The target is a DUF86 domain-containing protein from Thermoproteaceae.

Target sequence: MGKIESLISLVKRNVETLDGLVKRHGARGIVEDYVLLNAALHLMQVAIQALIDAASRLAAEAGAEPPAKYSDIPRALAQLGVLEADEAALLRRTIGFRNVVVHGYGALDLGLVTEILDRGLYWDLLKLASRIYAGAVKRGIDP

Starting nanobody, numbered sequentially along the chain: QVQLVESGGGLVQPGRSLRLSCAASGYKLSLLDVAWYRQAPGKQRELVASILADGKTNYADSVKGRFTISRDNGKNTVYLQMNSLKPEDTAVYYCNVEYDEYWGQGTQVTVSS

Co-folded model of the target and the binder:
Amino acid sequence: MGKIESLISLVKRNVETLDGLVKRHGARGIVEDYVLLNAALHLMQVAIQALIDAASRLAAEAGAEPPAKYSDIPRALAQLGVLEADEAALLRRTIGFRNVVVHGYGALDLGLVTEILDRGLYWDLLKLASRIYAGAVKRGIDP
Amino acid sequence: QVQLVESGGGLVQPGRSLRLSCAASGYKLSLLDVAWYRQAPGKQRELVASILADGKTNYADSVKGRFTISRDNGKNTVYLQMNSLKPEDTAVYYCNVEYDEYWGQGTQVTVSS
Repeated sequence: MGKIESLISLVKRNVETLDGLVKRHGARGIVEDYVLLNAALHLMQVAIQALIDAASRLAAEAGAEPPAKYSDIPRALAQLGVLEADEAALLRRTIGFRNVVVHGYGALDLGLVTEILDRGLYWDLLKLASRIYAGAVKRGIDP
Repeated sequence: QVQLVESGGGLVQPGRSLRLSCAASGYKLSLLDVAWYRQAPGKQRELVASILADGKTNYADSVKGRFTISRDNGKNTVYLQMNSLKPEDTAVYYCNVEYDEYWGQGTQVTVSS
């Protein structure tokens, strides 16, 4: 099993686990329970980090300039044709959300978290992960 | 290079059923958006059904209620169950990962008396 495949599998597992929590407790139930909130945030953080790592590895192995920072990755993947413009924009926003959770927890917008959980927006992580995995498979990367 | 192998086609009478299989080696179909397409002689290839990595399915209007797409992750295989087949379903059927330009041989389905 290649490194990109392992990372994408981790995205899927965390997203599906998060969905299970949302179905059981509802978005408001999660956000109002400190333990559930931290579990949901951790599941999202792990999925997002795995997604970024897979994206970074694909960009590097596909011959693009190694990204100097996370914010460069969405553009690199769009230039490679792995992501459409709207998907690259989504990944860019996803990296931003991850940075708030990791570096600025006190600035976390619980309204945004509630919206992500209530509308199932975390499934977008798996959509992006699938695109990255397909890009790797198509290019013979990470067999 | 992505290799998918289609199988399960054949000649059947109208109203009968077939199950098509799409198998892959070397990568996990459960992490991909996979779709079945078909192409009748003289026509453009058209989407029939898709199954996304998240498990959501989508169907062309012409096959809704008659065709079911599914995935068996243990066998790394995607299926298309085709019930109540009509002569209009006659085509070569292809499976593909969405966004891939490479196509296999497909499997012929012929619905005829």

Every structure and binding outcome here comes from prediction, and none has been measured.

## Variant 1: Tyr99Pro

Predicted binding to the target under Tyr99Pro is improved. Both residues at this CDR3 position rest against the target's Arg131, so the contacts don't explain the gain, though proline may stiffen the loop. This becomes the baseline.

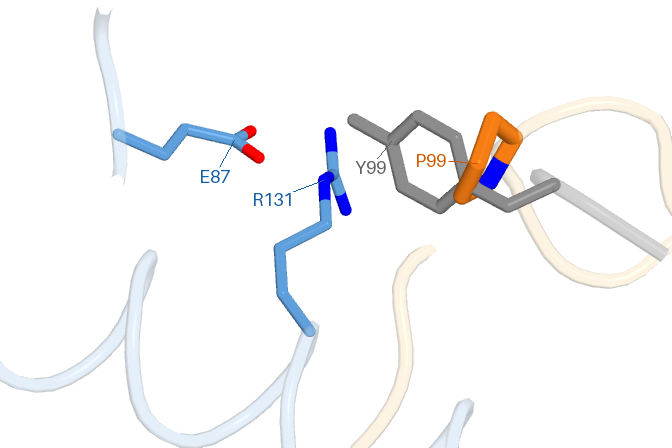
Tyr99Pro with the target's Glu87 and Arg131, showing the old side chain in gray, the new one in orange and target residues in blue. In every panel, a dashed line is a polar contact in that particular model; the discussion ignores those that don't recur across predictions.

## Variant 2: Lys28Arg + Leu31Ile

According to the prediction, Lys28Arg + Leu31Ile makes the binder much worse at holding the target. In the baseline's CDR1, Lys28 meets the target's Glu5, while Leu31 nestles against its Ile8, Lys12 and Tyr133. The variant cannot be placed reliably, so it is unclear which conservative-looking substitution does the damage.

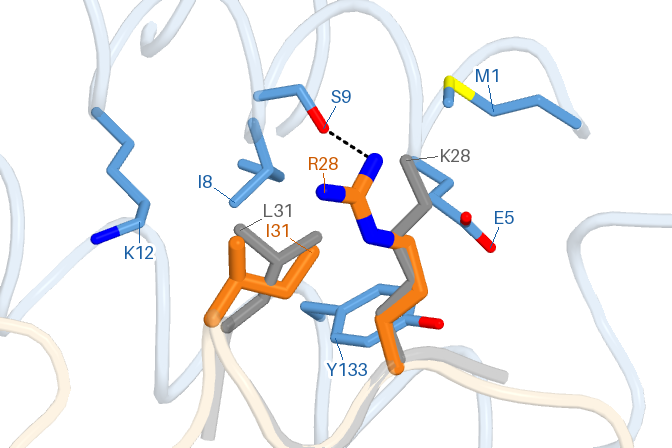
Lys28Arg + Leu31Ile with the target's Glu5, Ile8, Lys12 and Tyr133.

## Variant 3: Ala53Gly + Gly55Arg

With Ala53Gly + Gly55Arg in CDR2, predicted binding goes up. Gly55 had no stable contact, but Arg55 forms a salt bridge with the target's Asp19 and a hydrogen bond to its Glu16 backbone, despite the like-charged Lys23 nearby. Gly53 gives up most of alanine's contact with target Leu126, and the binder's Leu52 now settles against Leu126 and Lys127.

Arginine suits this acidic patch and glycine may let the loop adjust, but their contributions can't be separated. Both join the baseline.

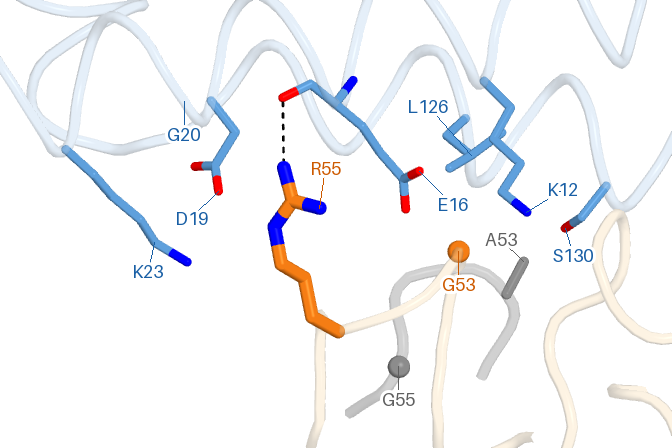
Ala53Gly + Gly55Arg with the target's Glu16, Asp19, Lys23 and Leu126.

## Variant 4: Ser30Gln + Leu52Phe

When Ser30Gln + Leu52Phe is introduced into the baseline, modelled binding is greatly weakened. In CDR1, Gln30 hydrogen-bonds to the target's Lys12, which serine only grazed. Phe52 extends leucine's contacts to target Trp123 and Ser130. However, the binder's Asp33 loses its salt bridge to target Arg131, and Arg55 loses its hydrogen bond to Glu16. The extra bulk may push the binder out of position.

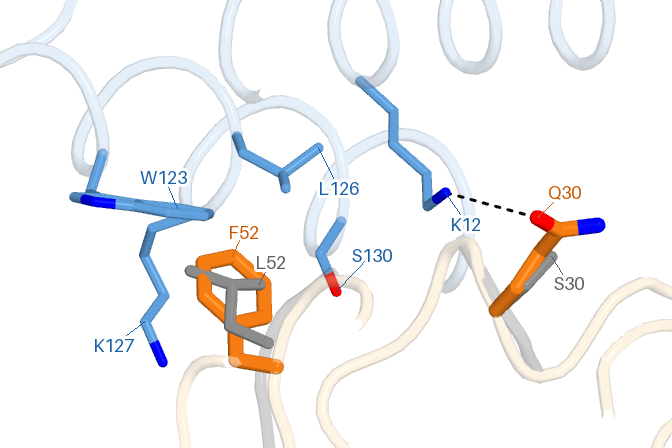
Ser30Gln + Leu52Phe with the target's Lys12, Trp123, Leu126, Lys127 and Ser130.

## Variant 5: Tyr27Ala + Asp54Gly

The affinity prediction for Tyr27Ala + Asp54Gly is a steep decline from the baseline. Ala27 in CDR1 keeps tyrosine's contact with the target's Val137 and adds Tyr133. In CDR2, Asp54 had a salt bridge to target Lys12 and a backbone hydrogen bond to Glu16. Gly54 has neither, and Leu52 also slips off Leu126 and Lys127. CDR2 seems to lose an anchor, although the missing aromatic ring could matter too.

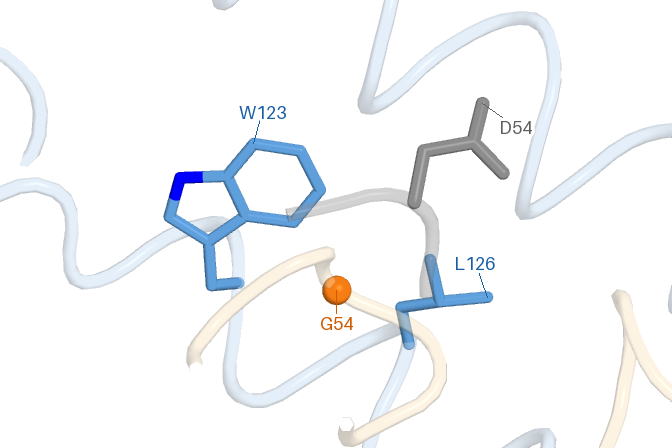
Asp54Gly with the target's Trp123 and Leu126, the old binder overlaid on the new pose.

## Variant 6: Lys56Ile

Introducing Lys56Ile into the binder decreases its predicted affinity. Either side chain at this CDR2 position lies against the target's Trp123, so the contacts offer no clear reason. A branched, purely hydrophobic residue may suit the spot less well than one with a polar end.

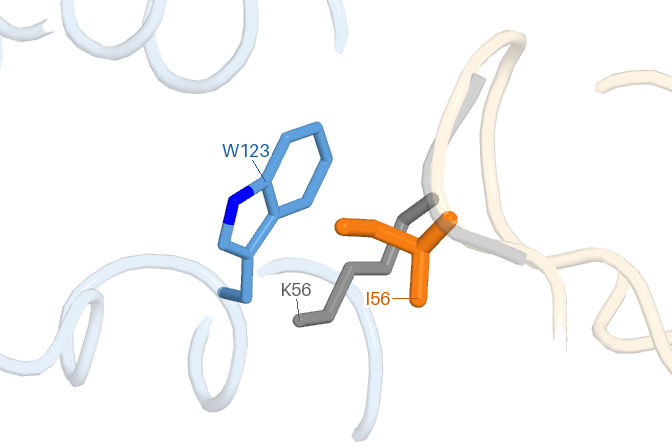
Lys56Ile with the target's Trp123.

## Variant 7: Tyr27Phe + Asp54Arg

Computed binding under Tyr27Phe + Asp54Arg is severely impaired. Phe27 keeps the contact with target Val137 and adds Tyr133. Arg54 turns aspartate's like-charge encounter with the target's Glu16 into a salt bridge, but forfeits the bridge to Lys12, and neighbouring Arg55 loses its hydrogen bond to Glu16. That suggests Lys12 is the more useful partner, though the lost tyrosine hydroxyl may contribute.

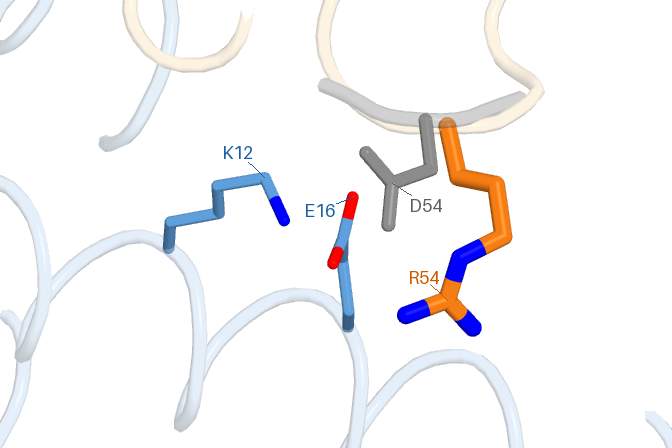
Asp54Arg with the target's Lys12 and Glu16.

## Variant 8: Lys28Thr + Leu32Phe

The prediction is that Lys28Thr + Leu32Phe makes the binder worse at holding the target. Thr28 replaces lysine's packing and salt bridge against the target's Glu5 with a hydrogen bond. Also in CDR1, Phe32 keeps leucine's contacts with target Tyr133 and Ala134 and reaches Val137. Either the wider hydrophobic contact fails to repay the lost charge pair, or the ring itself fits poorly.

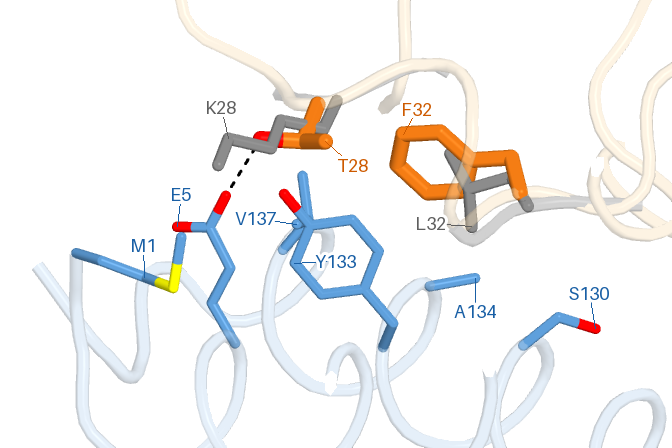
Lys28Thr + Leu32Phe with the target's Glu5, Tyr133, Ala134 and Val137.

## Variant 9: Tyr27Arg + Ser30Gly

With Tyr27Arg + Ser30Gly, expected binding drops sharply. No trustworthy bound arrangement emerges, so there are no new contacts to read. Arginine puts a charge where tyrosine met the target's hydrophobic Val137, and glycine could loosen CDR1 near target Lys12. Either might be responsible.

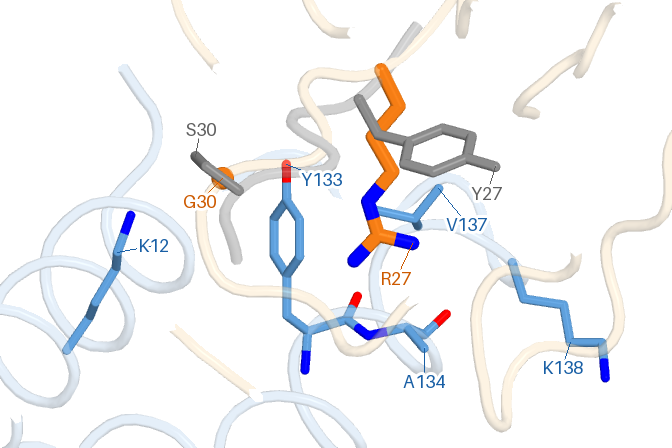
Tyr27Arg + Ser30Gly with the target's Lys12, Tyr133 and Val137, the variant overlaid on the baseline's pose.

## Variant 10: Lys28Asp + Asp54Gly

Once Lys28Asp + Asp54Gly enters the baseline, predicted binding is much weaker. Asp28 keeps the backbone hydrogen bond to target Tyr133, but faces Glu5 with a like charge where lysine formed a salt bridge. Gly54 keeps the backbone bond to target Glu16 but cannot pair with Lys12. Losing both charge pairs probably outweighs a new hydrogen bond from the binder's Ser30 to Lys12.

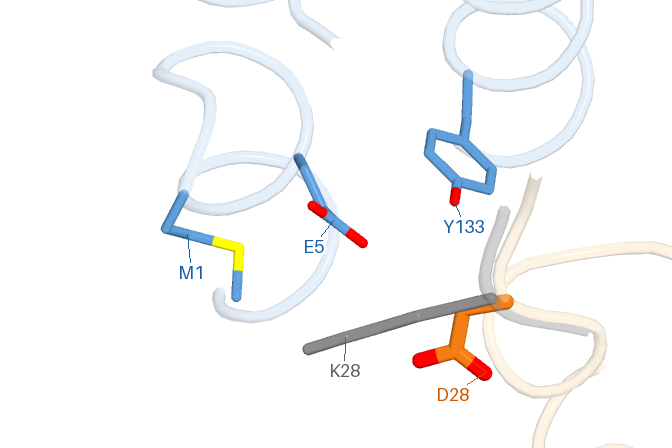
Lys28Asp with the target's Met1, Glu5 and Tyr133.

## Variant 11: Asp33Glu + Lys56Asn

For Asp33Glu + Lys56Asn, computed affinity is an improvement over the baseline. Glu33 in CDR1 retains the salt bridge to the target's Arg131, and Asn56 stays against its Trp123. With the partners unchanged, any explanation is tentative. Glutamate may reach the arginine more comfortably, while asparagine stays polar and sheds a positive charge near a basic stretch of the target. Both are carried forward.

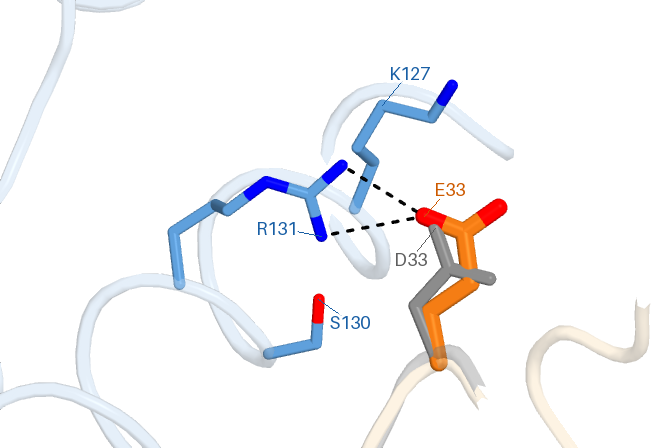
Asp33Glu with the target's Lys127, Ser130 and Arg131.

## Variant 12: Lys28His + Leu52Tyr

Introducing Lys28His + Leu52Tyr greatly decreases the binder's modelled affinity. His28 still contacts the target's Glu5 and hydrogen-bonds to it, but histidine is usually uncharged. Tyr52 meets the same target residues that leucine does in this baseline: Trp123, Leu126 and Lys127. Meanwhile, Glu98 in CDR3 loses its backbone hydrogen bond to target Arg131. Weaker charge attraction, crowding by the ring, or both could be at work.

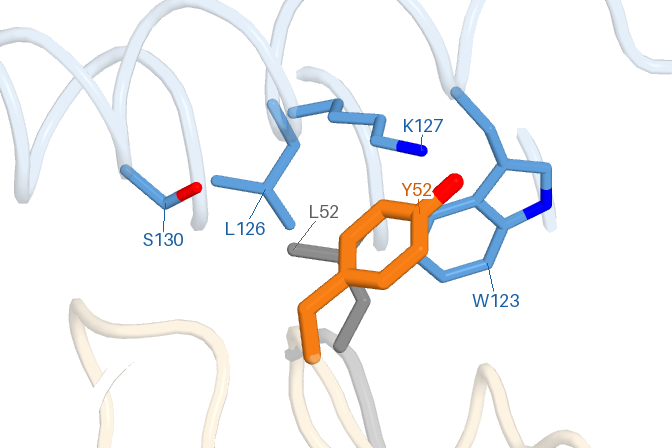
Leu52Tyr with the target's Trp123, Leu126, Lys127 and Ser130.

## Variant 13: Leu32Met + Leu52Arg

Under Leu32Met + Leu52Arg, predicted binding is impaired. Met32 adds target Val137 to leucine's contacts. Arg52 gains a salt bridge with the target's Asp124 and a hydrogen bond to the Trp123 backbone, but sits near the positive Lys127. The binder's Glu33 and Glu98 both lose their bonds to target Arg131, which may cost more than the new contacts provide.

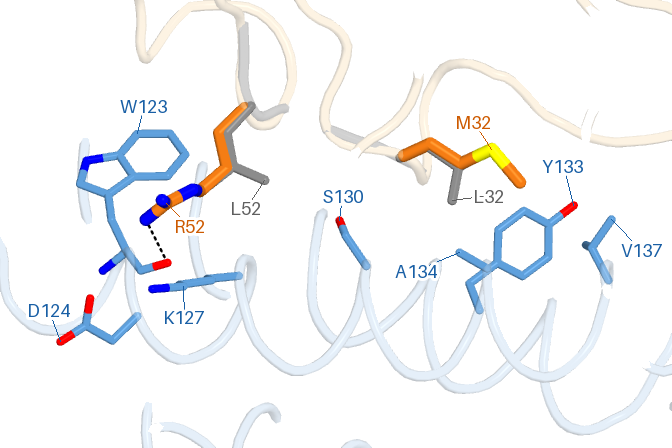
Leu32Met + Leu52Arg with the target's Trp123, Asp124, Lys127, Tyr133 and Val137.

## Variant 14: Ser30Glu

According to the model, Ser30Glu makes the binder no better or worse at holding the target. Glutamate forms a salt bridge with the target's Lys12, which serine hardly reached. The binder's Asp54 already pairs with that lysine, so a second acid may not repay the cost of shedding its water. The baseline keeps Ser30.

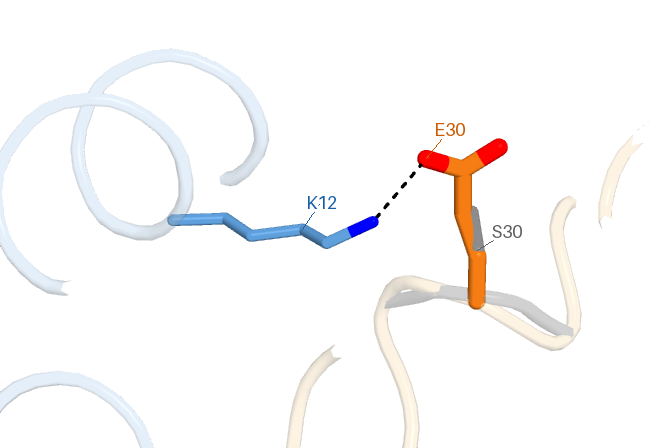
Ser30Glu with the target's Lys12.

## Variant 15: Glu33Asn + Gly53Ser

With Glu33Asn + Gly53Ser, computed binding goes down a long way. Neutral Asn33 loses the salt bridge to the target's Arg131. Ser53 sits against target Leu126 and hydrogen-bonds to Ser130, while the binder's Leu52 comes away from Trp123 and Leu126. Both the missing charge and a side chain displacing CDR2 are plausible causes.

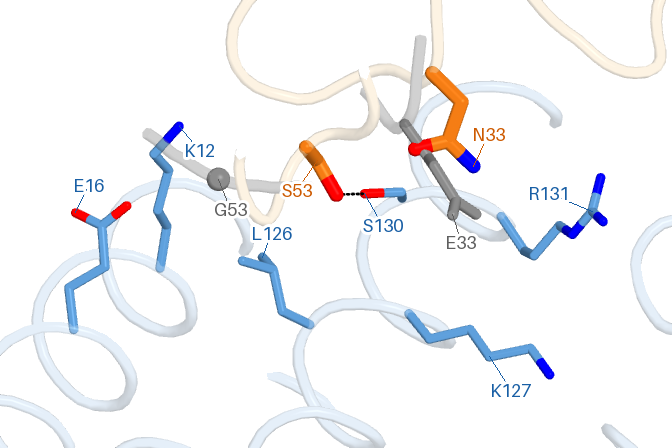
Glu33Asn + Gly53Ser with the target's Leu126, Ser130 and Arg131.

## The resulting design

The best design overall is variant 11, carrying Asp33Glu + Ala53Gly + Gly55Arg + Lys56Asn + Tyr99Pro. It is predicted to bind far better than the starting nanobody, with a confidently modelled interface.

Final sequence: QVQLVESGGGLVQPGRSLRLSCAASGYKLSLLEVAWYRQAPGKQRELVASILGDRNTNYADSVKGRFTISRDNGKNTVYLQMNSLKPEDTAVYYCNVEPDEYWGQGTQVTVSS

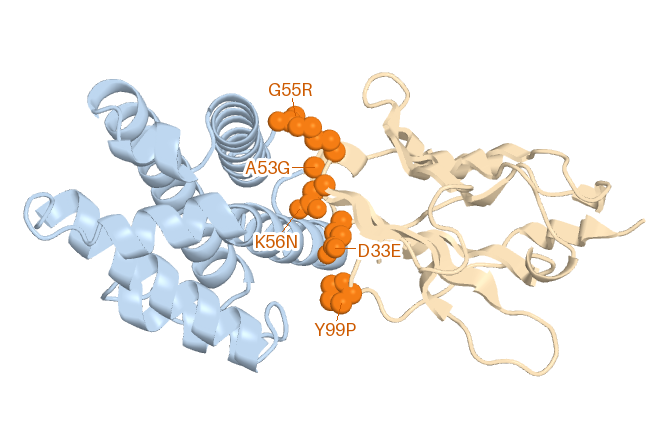
The whole final complex, with the target in pale blue, the binder in pale orange and side chains that differ from the start as orange spheres.

## What this target wants

The predictions favor matching the charges on the target's helices: binder Lys28 by Glu5, Glu33 by Arg131, Asp54 by Lys12 and Arg55 by Asp19. They also favor moderately sized hydrophobic side chains, with binder Leu31 against Ile8 and Tyr133, Leu32 against Tyr133 and Ala134, and Leu52 against Trp123, Leu126 and Lys127. Around these, the preferred binder has Tyr27 on target Val137, a minimal Gly53, a polar Asn56 by target Trp123 and Pro99 against target Arg131.

The predictions argue against removing or reversing those charges, enlarging Leu32 or Leu52, replacing Tyr27, or putting isoleucine at position 56. Only the last was tested alone, so the rest are less certain. An extra contact seems to help little when its partner is already engaged, or when it costs an existing interaction elsewhere.